Target, a bacterial thioredoxin family protein: MVENEGNSKARESIKSVKVLGLGCSRCKQLENVTRRAIEQLGLDVDFEHVSDPAKISSYGVMSMPALVIDGKVVSYGKVLKTEEVVELLKNLNQ

Starting nanobody, numbered sequentially along the chain: QVQLVESGGGLVQAGGSLRLSCTASGRIDSNWLFAWFRQAPGKERDRVSAIRWSGDGTWYHDSVKGRFTISRDNAKNTVYLQMNSLKPEDTAVYYCAATDNNGVVLEENMKYWGQGTQVTVSS

The two are predicted to dock like this:
Amino acid sequence: MVENEGNSKARESIKSVKVLGLGCSRCKQLENVTRRAIEQLGLDVDFEHVSDPAKISSYGVMSMPALVIDGKVVSYGKVLKTEEVVELLKNLNQ
Amino acid sequence: QVQLVESGGGLVQAGGSLRLSCTASGRIDSNWLFAWFRQAPGKERDRVSAIRWSGDGTWYHDSVKGRFTISRDNAKNTVYLQMNSLKPEDTAVYYCAATDNNGVVLEENMKYWGQGTQVTVSS
Repeated sequence: MVENEGNSKARESIKSVKVLGLGCSRCKQLENVTRRAIEQLGLDVDFEHVSDPAKISSYGVMSMPALVIDGKVVSYGKVLKTEEVVELLKNLNQ
Repeated sequence: QVQLVESGGGLVQAGGSLRLSCTASGRIDSNWLFAWFRQAPGKERDRVSAIRWSGDGTWYHDSVKGRFTISRDNAKNTVYLQMNSLKPEDTAVYYCAATDNNGVVLEENMKYWGQGTQVTVSS
């Protein structure tokens, strides 16, 4: 039976990272920096670049590219630097 | 601090059109997001459309794309929802909402809500 330790840690561990975008150069750049940040932190996450407009719209995102971590939109309308994505992942993986 | 007043609801036949207005009082900064939500009888409140006050972004739920158009008039502090090709499924109370969290359209992020305006589409 999962007590507070296992359940809490599983909920706080990052499992999914997505880049939302229609394939523009800014979208590819955000994907590259996000993959670098994941590798730098040694995280074992499911990474996906979502380019289907219907799936993108379902997140309610108003500007692309966007970064989604465990279903939560954490950045939109800009390309983050690798260091910025590292900080976002660190803060959410606590 | 901000008050939102909706108007323009009413009864219309299927295939008809209505234009909803949402007038804001109080201080509005360019980083604000205005959104329309709707709640049909017996259903949860759902997202319809949103617009950044700056004018650099709009969003539409798939069920209304191509039929509804959101716009704004900064001089009048007013957001509009033009609803064309209305269907009975569009029957709901329509709410205007606003937030200074303009990155995503989520009900839980809204800071201010109007009282709602009834739209009824008869077959």

The site centered on a target loop, Gly60, Val61, Met62 and Ser63. Beside it lay the helical residues Ala54, Ser57, Ser58 and Tyr59, and the strand residues Val73 and Tyr76. All structures and outcomes described here came from computation, and none was measured in an experiment.

In the starting model, the nanobody surrounded the target's Met62 with Leu33 from CDR1, Ala50, Arg52 and Trp59 from CDR2, and Val105 from CDR3. Arg52 also hydrogen-bonded to the target's Ser63, while Trp59 lay against Gly60 and bonded to the target's Ser57. Framework Arg47 bonded to the backbone of the target's Ser58. In CDR3, Asn102 hydrogen-bonded to Tyr76, Val104 rested against Gly60 and Val73, and Val105 paired backbone to backbone with Gly60. This design served as the current lead, and each round made substitutions in whichever nanobody held that place.

Round 1 changed leucine 33 to methionine, tryptophan 59 to serine and valine 104 to isoleucine. Predicted binding was greatly reduced, and the variant had no reliable placement on the target. Losing Trp59 was a plausible cause, since serine could hardly replace a broad ring covering the target's Gly60 and Met62. However, Leu33 and Val104 had also been in the interface, so no single substitution could be blamed.

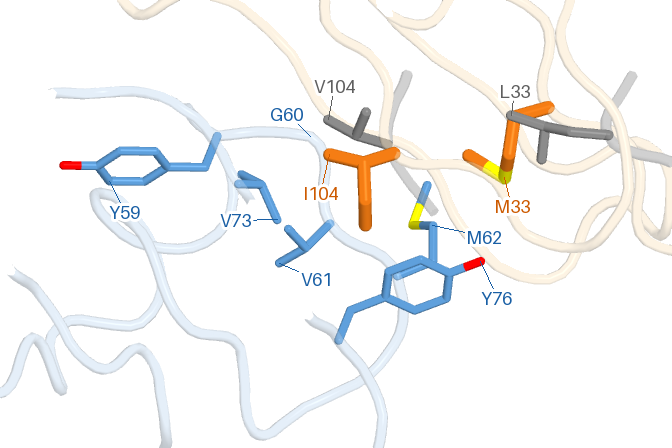
Leucine 33 to methionine and valine 104 to isoleucine near the target's Gly60, Met62 and Val73, with old side chains gray, new ones orange and target residues blue. Throughout, dashed lines are the polar contacts of just the one model drawn; a bond that most other predictions lack is treated as absent in the text.

Round 2 took glycine 57 to serine in CDR2, and the design ranked worse. Gly57 had only grazed the target's Met62, and the serine variant could not be positioned with confidence. Such a faint contact did not explain the drop.

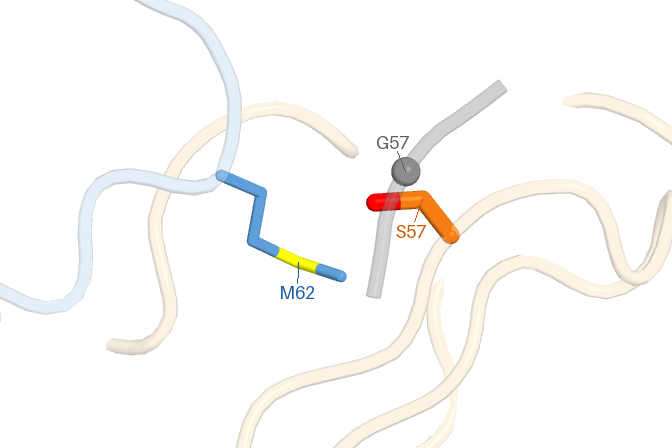
Glycine 57 to serine beside the target's Met62.

In round 3, valine 105 to threonine gave a far poorer predicted binder, with no dependable pose. Val105 had joined backbones with the target's Gly60 and leaned on Met62. Threonine has nearly the same shape but swaps a methyl for a hydroxyl, which probably suited the greasy methionine badly.

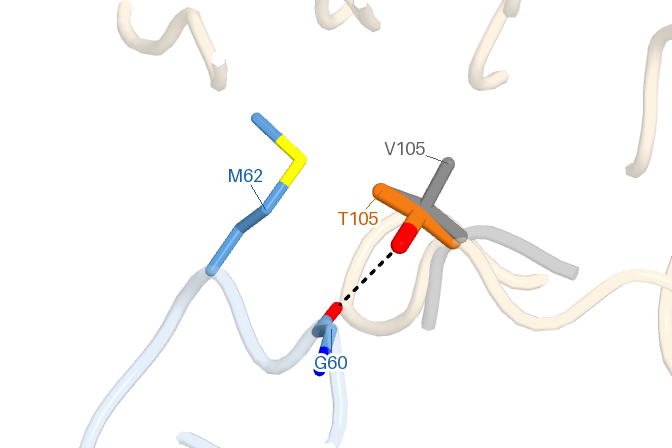
Valine 105 to threonine with the target's Gly60 and Met62.

Round 4 changed arginine 52 to asparagine and reduced predicted binding, leaving the complex uncertain. Arginine's long stem had lain along the target's Met62, and the residue had hydrogen-bonded to Ser63. Asparagine can form hydrogen bonds too, but it may have been too short to do both jobs.

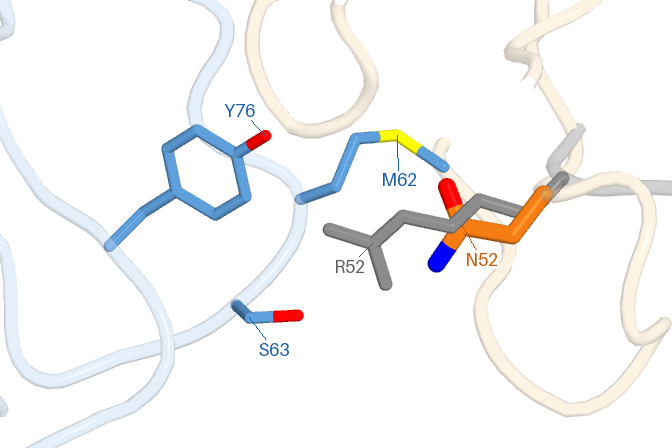
Arginine 52 to asparagine near the target's Met62, Ser63 and Tyr76.

With alanine 50 to valine in round 5, the design ranked far worse, and no convincing complex emerged. Alanine's lone methyl had sat against the target's Met62. Valine is also nonpolar, so the likeliest trouble was a lack of room for its branches.

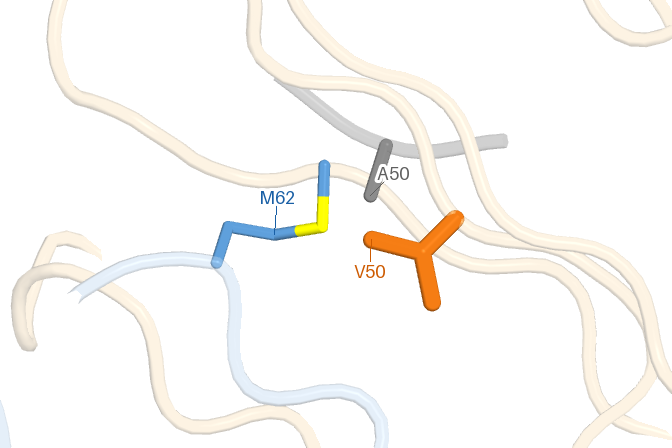
Alanine 50 to valine next to the target's Met62.

Round 6 tried valine 105 to leucine. Predicted binding fell sharply, and the nanobody's position became unclear. Leucine kept the hydrophobic character that had suited the target's Met62, but it is longer and branches farther from the backbone. Taken with threonine, this suggested that both shape and chemistry mattered beside the backbone bond to Gly60.

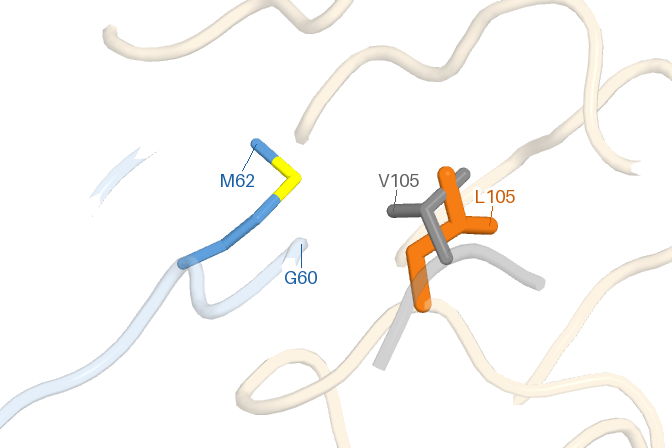
Valine 105 to leucine with the target's Gly60 and Met62.

Round 7 combined arginine 52 to glycine, threonine 58 to leucine and asparagine 102 to aspartate. The result ranked far worse and lacked a trustworthy pose. Glycine removed the side chain that had reached the target's Met62 and Ser63, and aspartate put a charge where Asn102 had bonded to Tyr76. The nanobody's Thr58, in CDR2, had only brushed Met62. Their separate effects remained unknown.

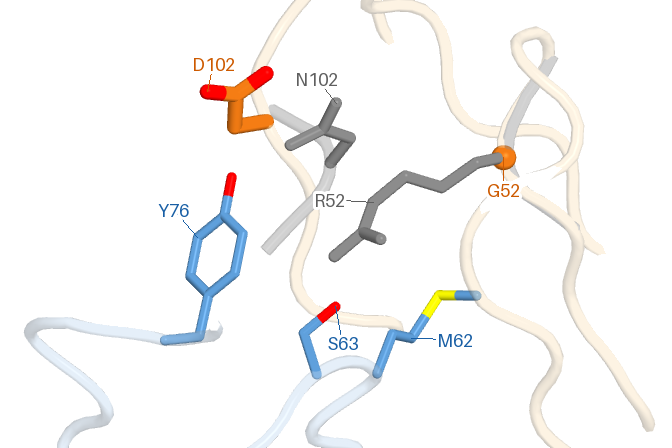
Asparagine 102 to aspartate and arginine 52 to glycine, laid onto the earlier design's pose near the target's Met62, Ser63 and Tyr76.

In round 8, glycine 103 to isoleucine greatly reduced predicted binding. This CDR3 glycine had sat at the edge of contact with the target's Gly60, Val61, Met62 and Tyr76, whereas the variant found no clear binding mode. Isoleucine branches right next to the backbone, which may have crowded this spot or strained the loop.

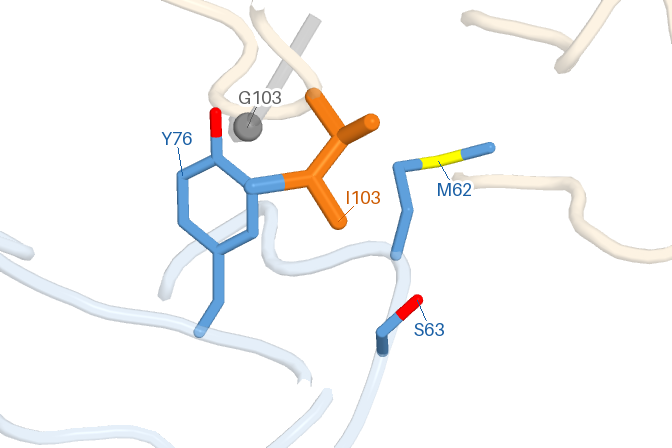
Glycine 103 to isoleucine near the target's Met62, Ser63 and Tyr76.

Round 9 substituted arginine 52 to tyrosine, producing a poorer predicted binder whose placement was in doubt. Tyrosine offered nonpolar surface and a polar tip, but its rigid ring perhaps could not follow arginine's path along the target's Met62 toward Ser63.

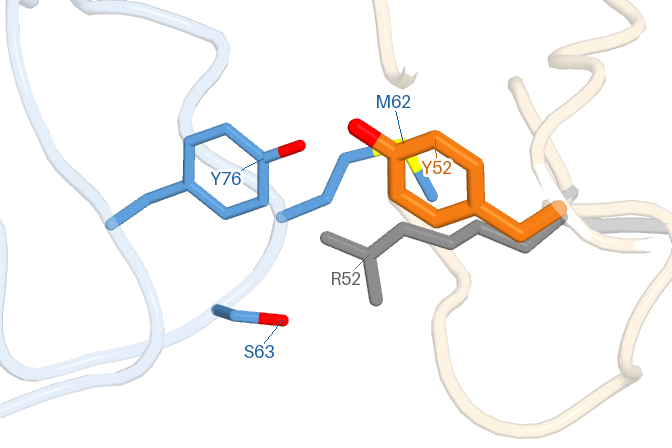
Arginine 52 to tyrosine, laid onto the earlier design's pose near the target's Met62, Ser63 and Tyr76.

Round 10 changed glycine 103 to aspartate, and predicted binding improved. Where glycine had made only glancing contacts, Asp103 hydrogen-bonded to the target's Ser63, rested against Tyr76 and made a backbone hydrogen bond with that tyrosine. A carboxylate is a good partner for a serine hydroxyl, and aspartate lacks isoleucine's branch next to the backbone. The new contacts plausibly accounted for the gain, and this variant became the current lead.

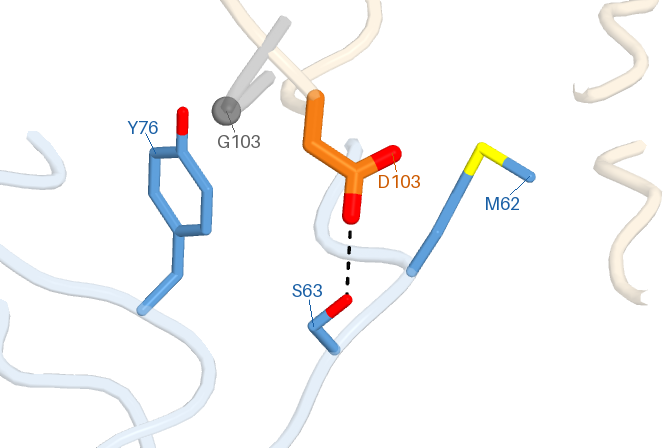
Glycine 103 to aspartate with the target's Met62, Ser63 and Tyr76.

Round 11 made the substitution glycine 57 to serine in this new background, and it ranked worse. Serine skimmed the target's Met62 just as glycine had. Nearby, though, the nanobody's Arg52 lost its packing against Met62 and the bond it made to that residue's backbone in the current lead. The cost therefore seemed indirect, perhaps through a shift in CDR2.

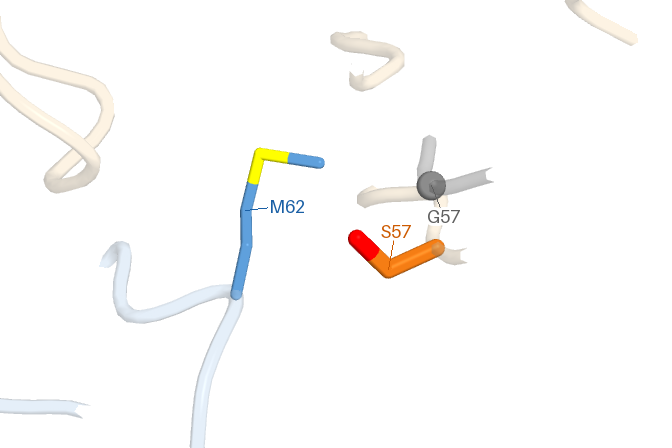
Glycine 57 to serine near the target's Met62.

Round 12 brought together arginine 52 to lysine, aspartate 100 to serine and aspartate 103 to phenylalanine. This was a better predicted binder, and all three were carried forward. Lys52 still lay along the target's Met62, though without arginine's hydrogen bonds to Ser63 and the Met62 backbone. Phe103 also gave up the bond to Ser63, but kept the packing and backbone bond with Tyr76. Position 100, in CDR3, had no lasting target contact before or after. An aromatic ring against Tyr76 might have outweighed the lost polar contacts, but no variant isolated that effect.

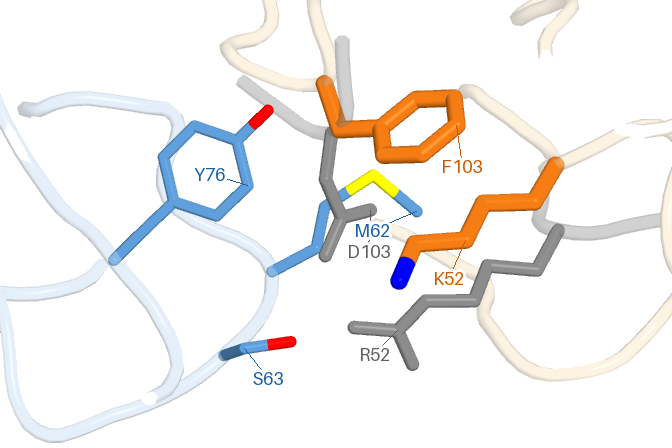
Aspartate 103 to phenylalanine and arginine 52 to lysine with the target's Met62, Ser63 and Tyr76.

Round 13 applied glycine 57 to serine to the updated lead. Predicted binding was essentially unchanged, and glycine stayed. Both residues made only marginal contact with the target's Met62. The substitution's effect evidently depended on its surroundings, possibly on whether position 52 held arginine or lysine.

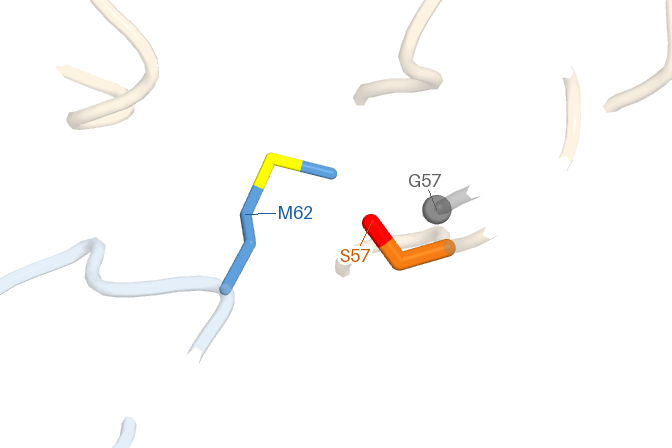
Glycine 57 to serine alongside the target's Met62.

In round 14, valine 104 to tryptophan ranked far worse, with no credible arrangement of the two proteins. In the current lead, Val104 had nestled among the target's Gly60, Val73 and Tyr76. A space that fitted a compact valine was probably too tight for an indole ring.

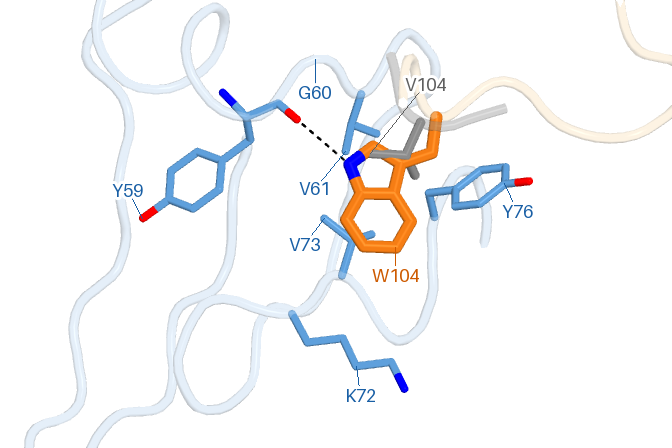
Valine 104 to tryptophan among the target's Tyr59, Gly60, Val73 and Tyr76.

Round 15 changed valine 105 to serine. Predicted binding was greatly reduced, and the pose was again unresolved. Valine had been lying against the target's Gly60 and Met62, and small, polar serine offered little surface for either. Serine could in principle make the same backbone bond, so valine's side chain was probably needed to hold that pairing in place.

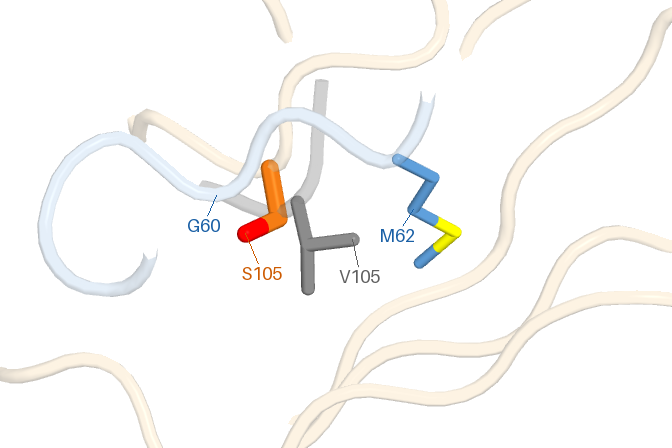
Valine 105 to serine with the target's Gly60 and Met62.

With leucine 106 to valine in round 16, the design ranked better and took over as the current lead. This CDR3 position only brushed the target's Tyr59 with either side chain, and the nanobody's Val104 actually lost its contact with Gly60. The contacts did not explain the gain. Valine favors an extended backbone and might have steadied the loop, but that remained speculation.

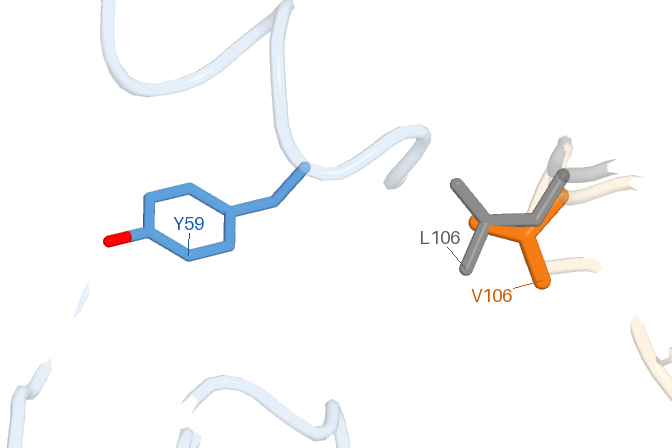
Leucine 106 to valine beside the target's Tyr59.

Round 17 grouped alanine 50 to glutamate, asparagine 102 to arginine and phenylalanine 103 to leucine. It yielded a far poorer predicted binder that could not be placed reliably. Ala50 and Asn102 had by then only light contact with the target's Met62 and Tyr76, respectively, and both became larger and charged. Leucine removed the ring that had rested against Tyr76. Any of these could have contributed.

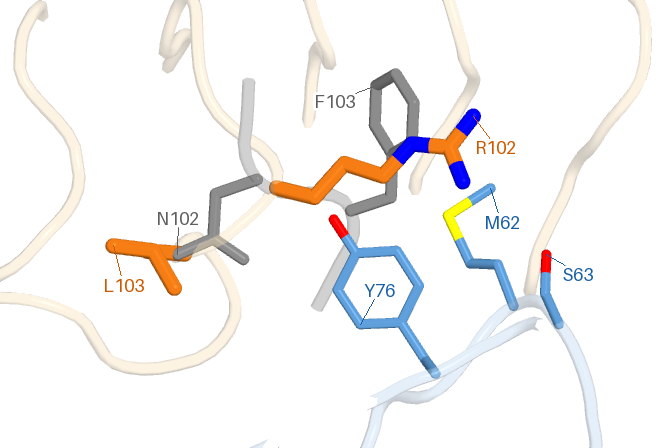
Phenylalanine 103 to leucine and asparagine 102 to arginine, laid onto the earlier design's pose near the target's Met62, Ser63 and Tyr76.

Round 18 took leucine 33 to phenylalanine, and the variant ranked far worse, with no well-defined complex. Leu33 had been part of the wall around the target's Met62. Phenylalanine is similarly hydrophobic, so its larger, flatter shape was the more likely problem.

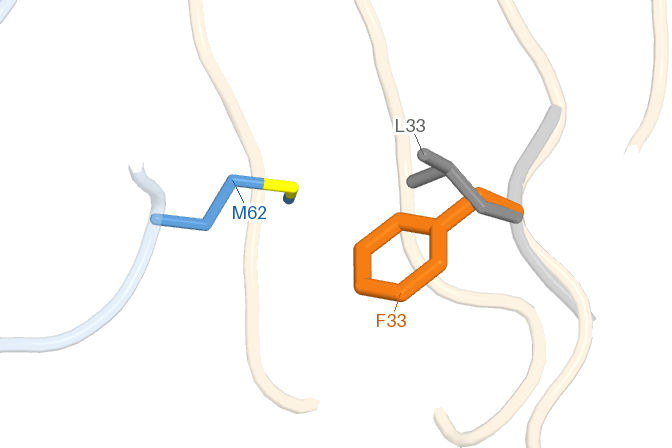
Leucine 33 to phenylalanine, laid onto the earlier design's pose beside the target's Met62.

The best design overall came from round 16. It differed from the start by arginine 52 to lysine, aspartate 100 to serine, glycine 103 to phenylalanine and leucine 106 to valine. It ranked far better than the starting nanobody, though its predicted interface was only moderately confident.

Final nanobody: QVQLVESGGGLVQAGGSLRLSCTASGRIDSNWLFAWFRQAPGKERDRVSAIKWSGDGTWYHDSVKGRFTISRDNAKNTVYLQMNSLKPEDTAVYYCAATSNNFVVVEENMKYWGQGTQVTVSS

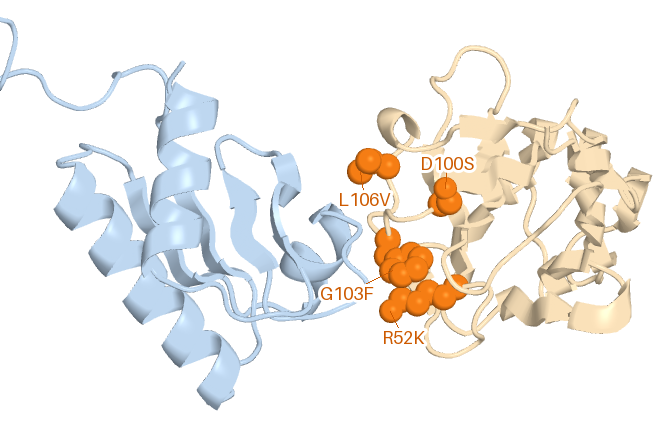
The whole final complex, with the target pale blue, the nanobody pale orange and side chains that differ from the start shown as orange spheres.

For this target, the predictions favored a closely fitted, mostly nonpolar wall around Met62, built from the nanobody's Leu33, Lys52, Trp59 and Val105, with a small alanine nearby at 50. Position 105 preferred valine over larger or polar alternatives and supplied the backbone bond to the target's Gly60. Position 52 suited a long, flexible, basic side chain, and in the final model lysine did hydrogen-bond to the target's Ser63. Trp59 and Arg47 held the target's helix at Ser57 and Ser58, respectively, though neither was tested alone.

On the strand side, the predictions favored a compact Val104 against the target's Val73 and Tyr76, and a residue at 103 that both lay against Tyr76 and made a backbone bond with it. Aspartate did so, as did phenylalanine alongside its companion substitutions. Valine was preferred to leucine at 106, for unclear reasons. The changes the predictions argued against were extra bulk at 33, 50, 104 or 105, a polar side chain at 105, asparagine or tyrosine at 52, isoleucine at 103, and serine at the nanobody's position 57, which was neutral at best.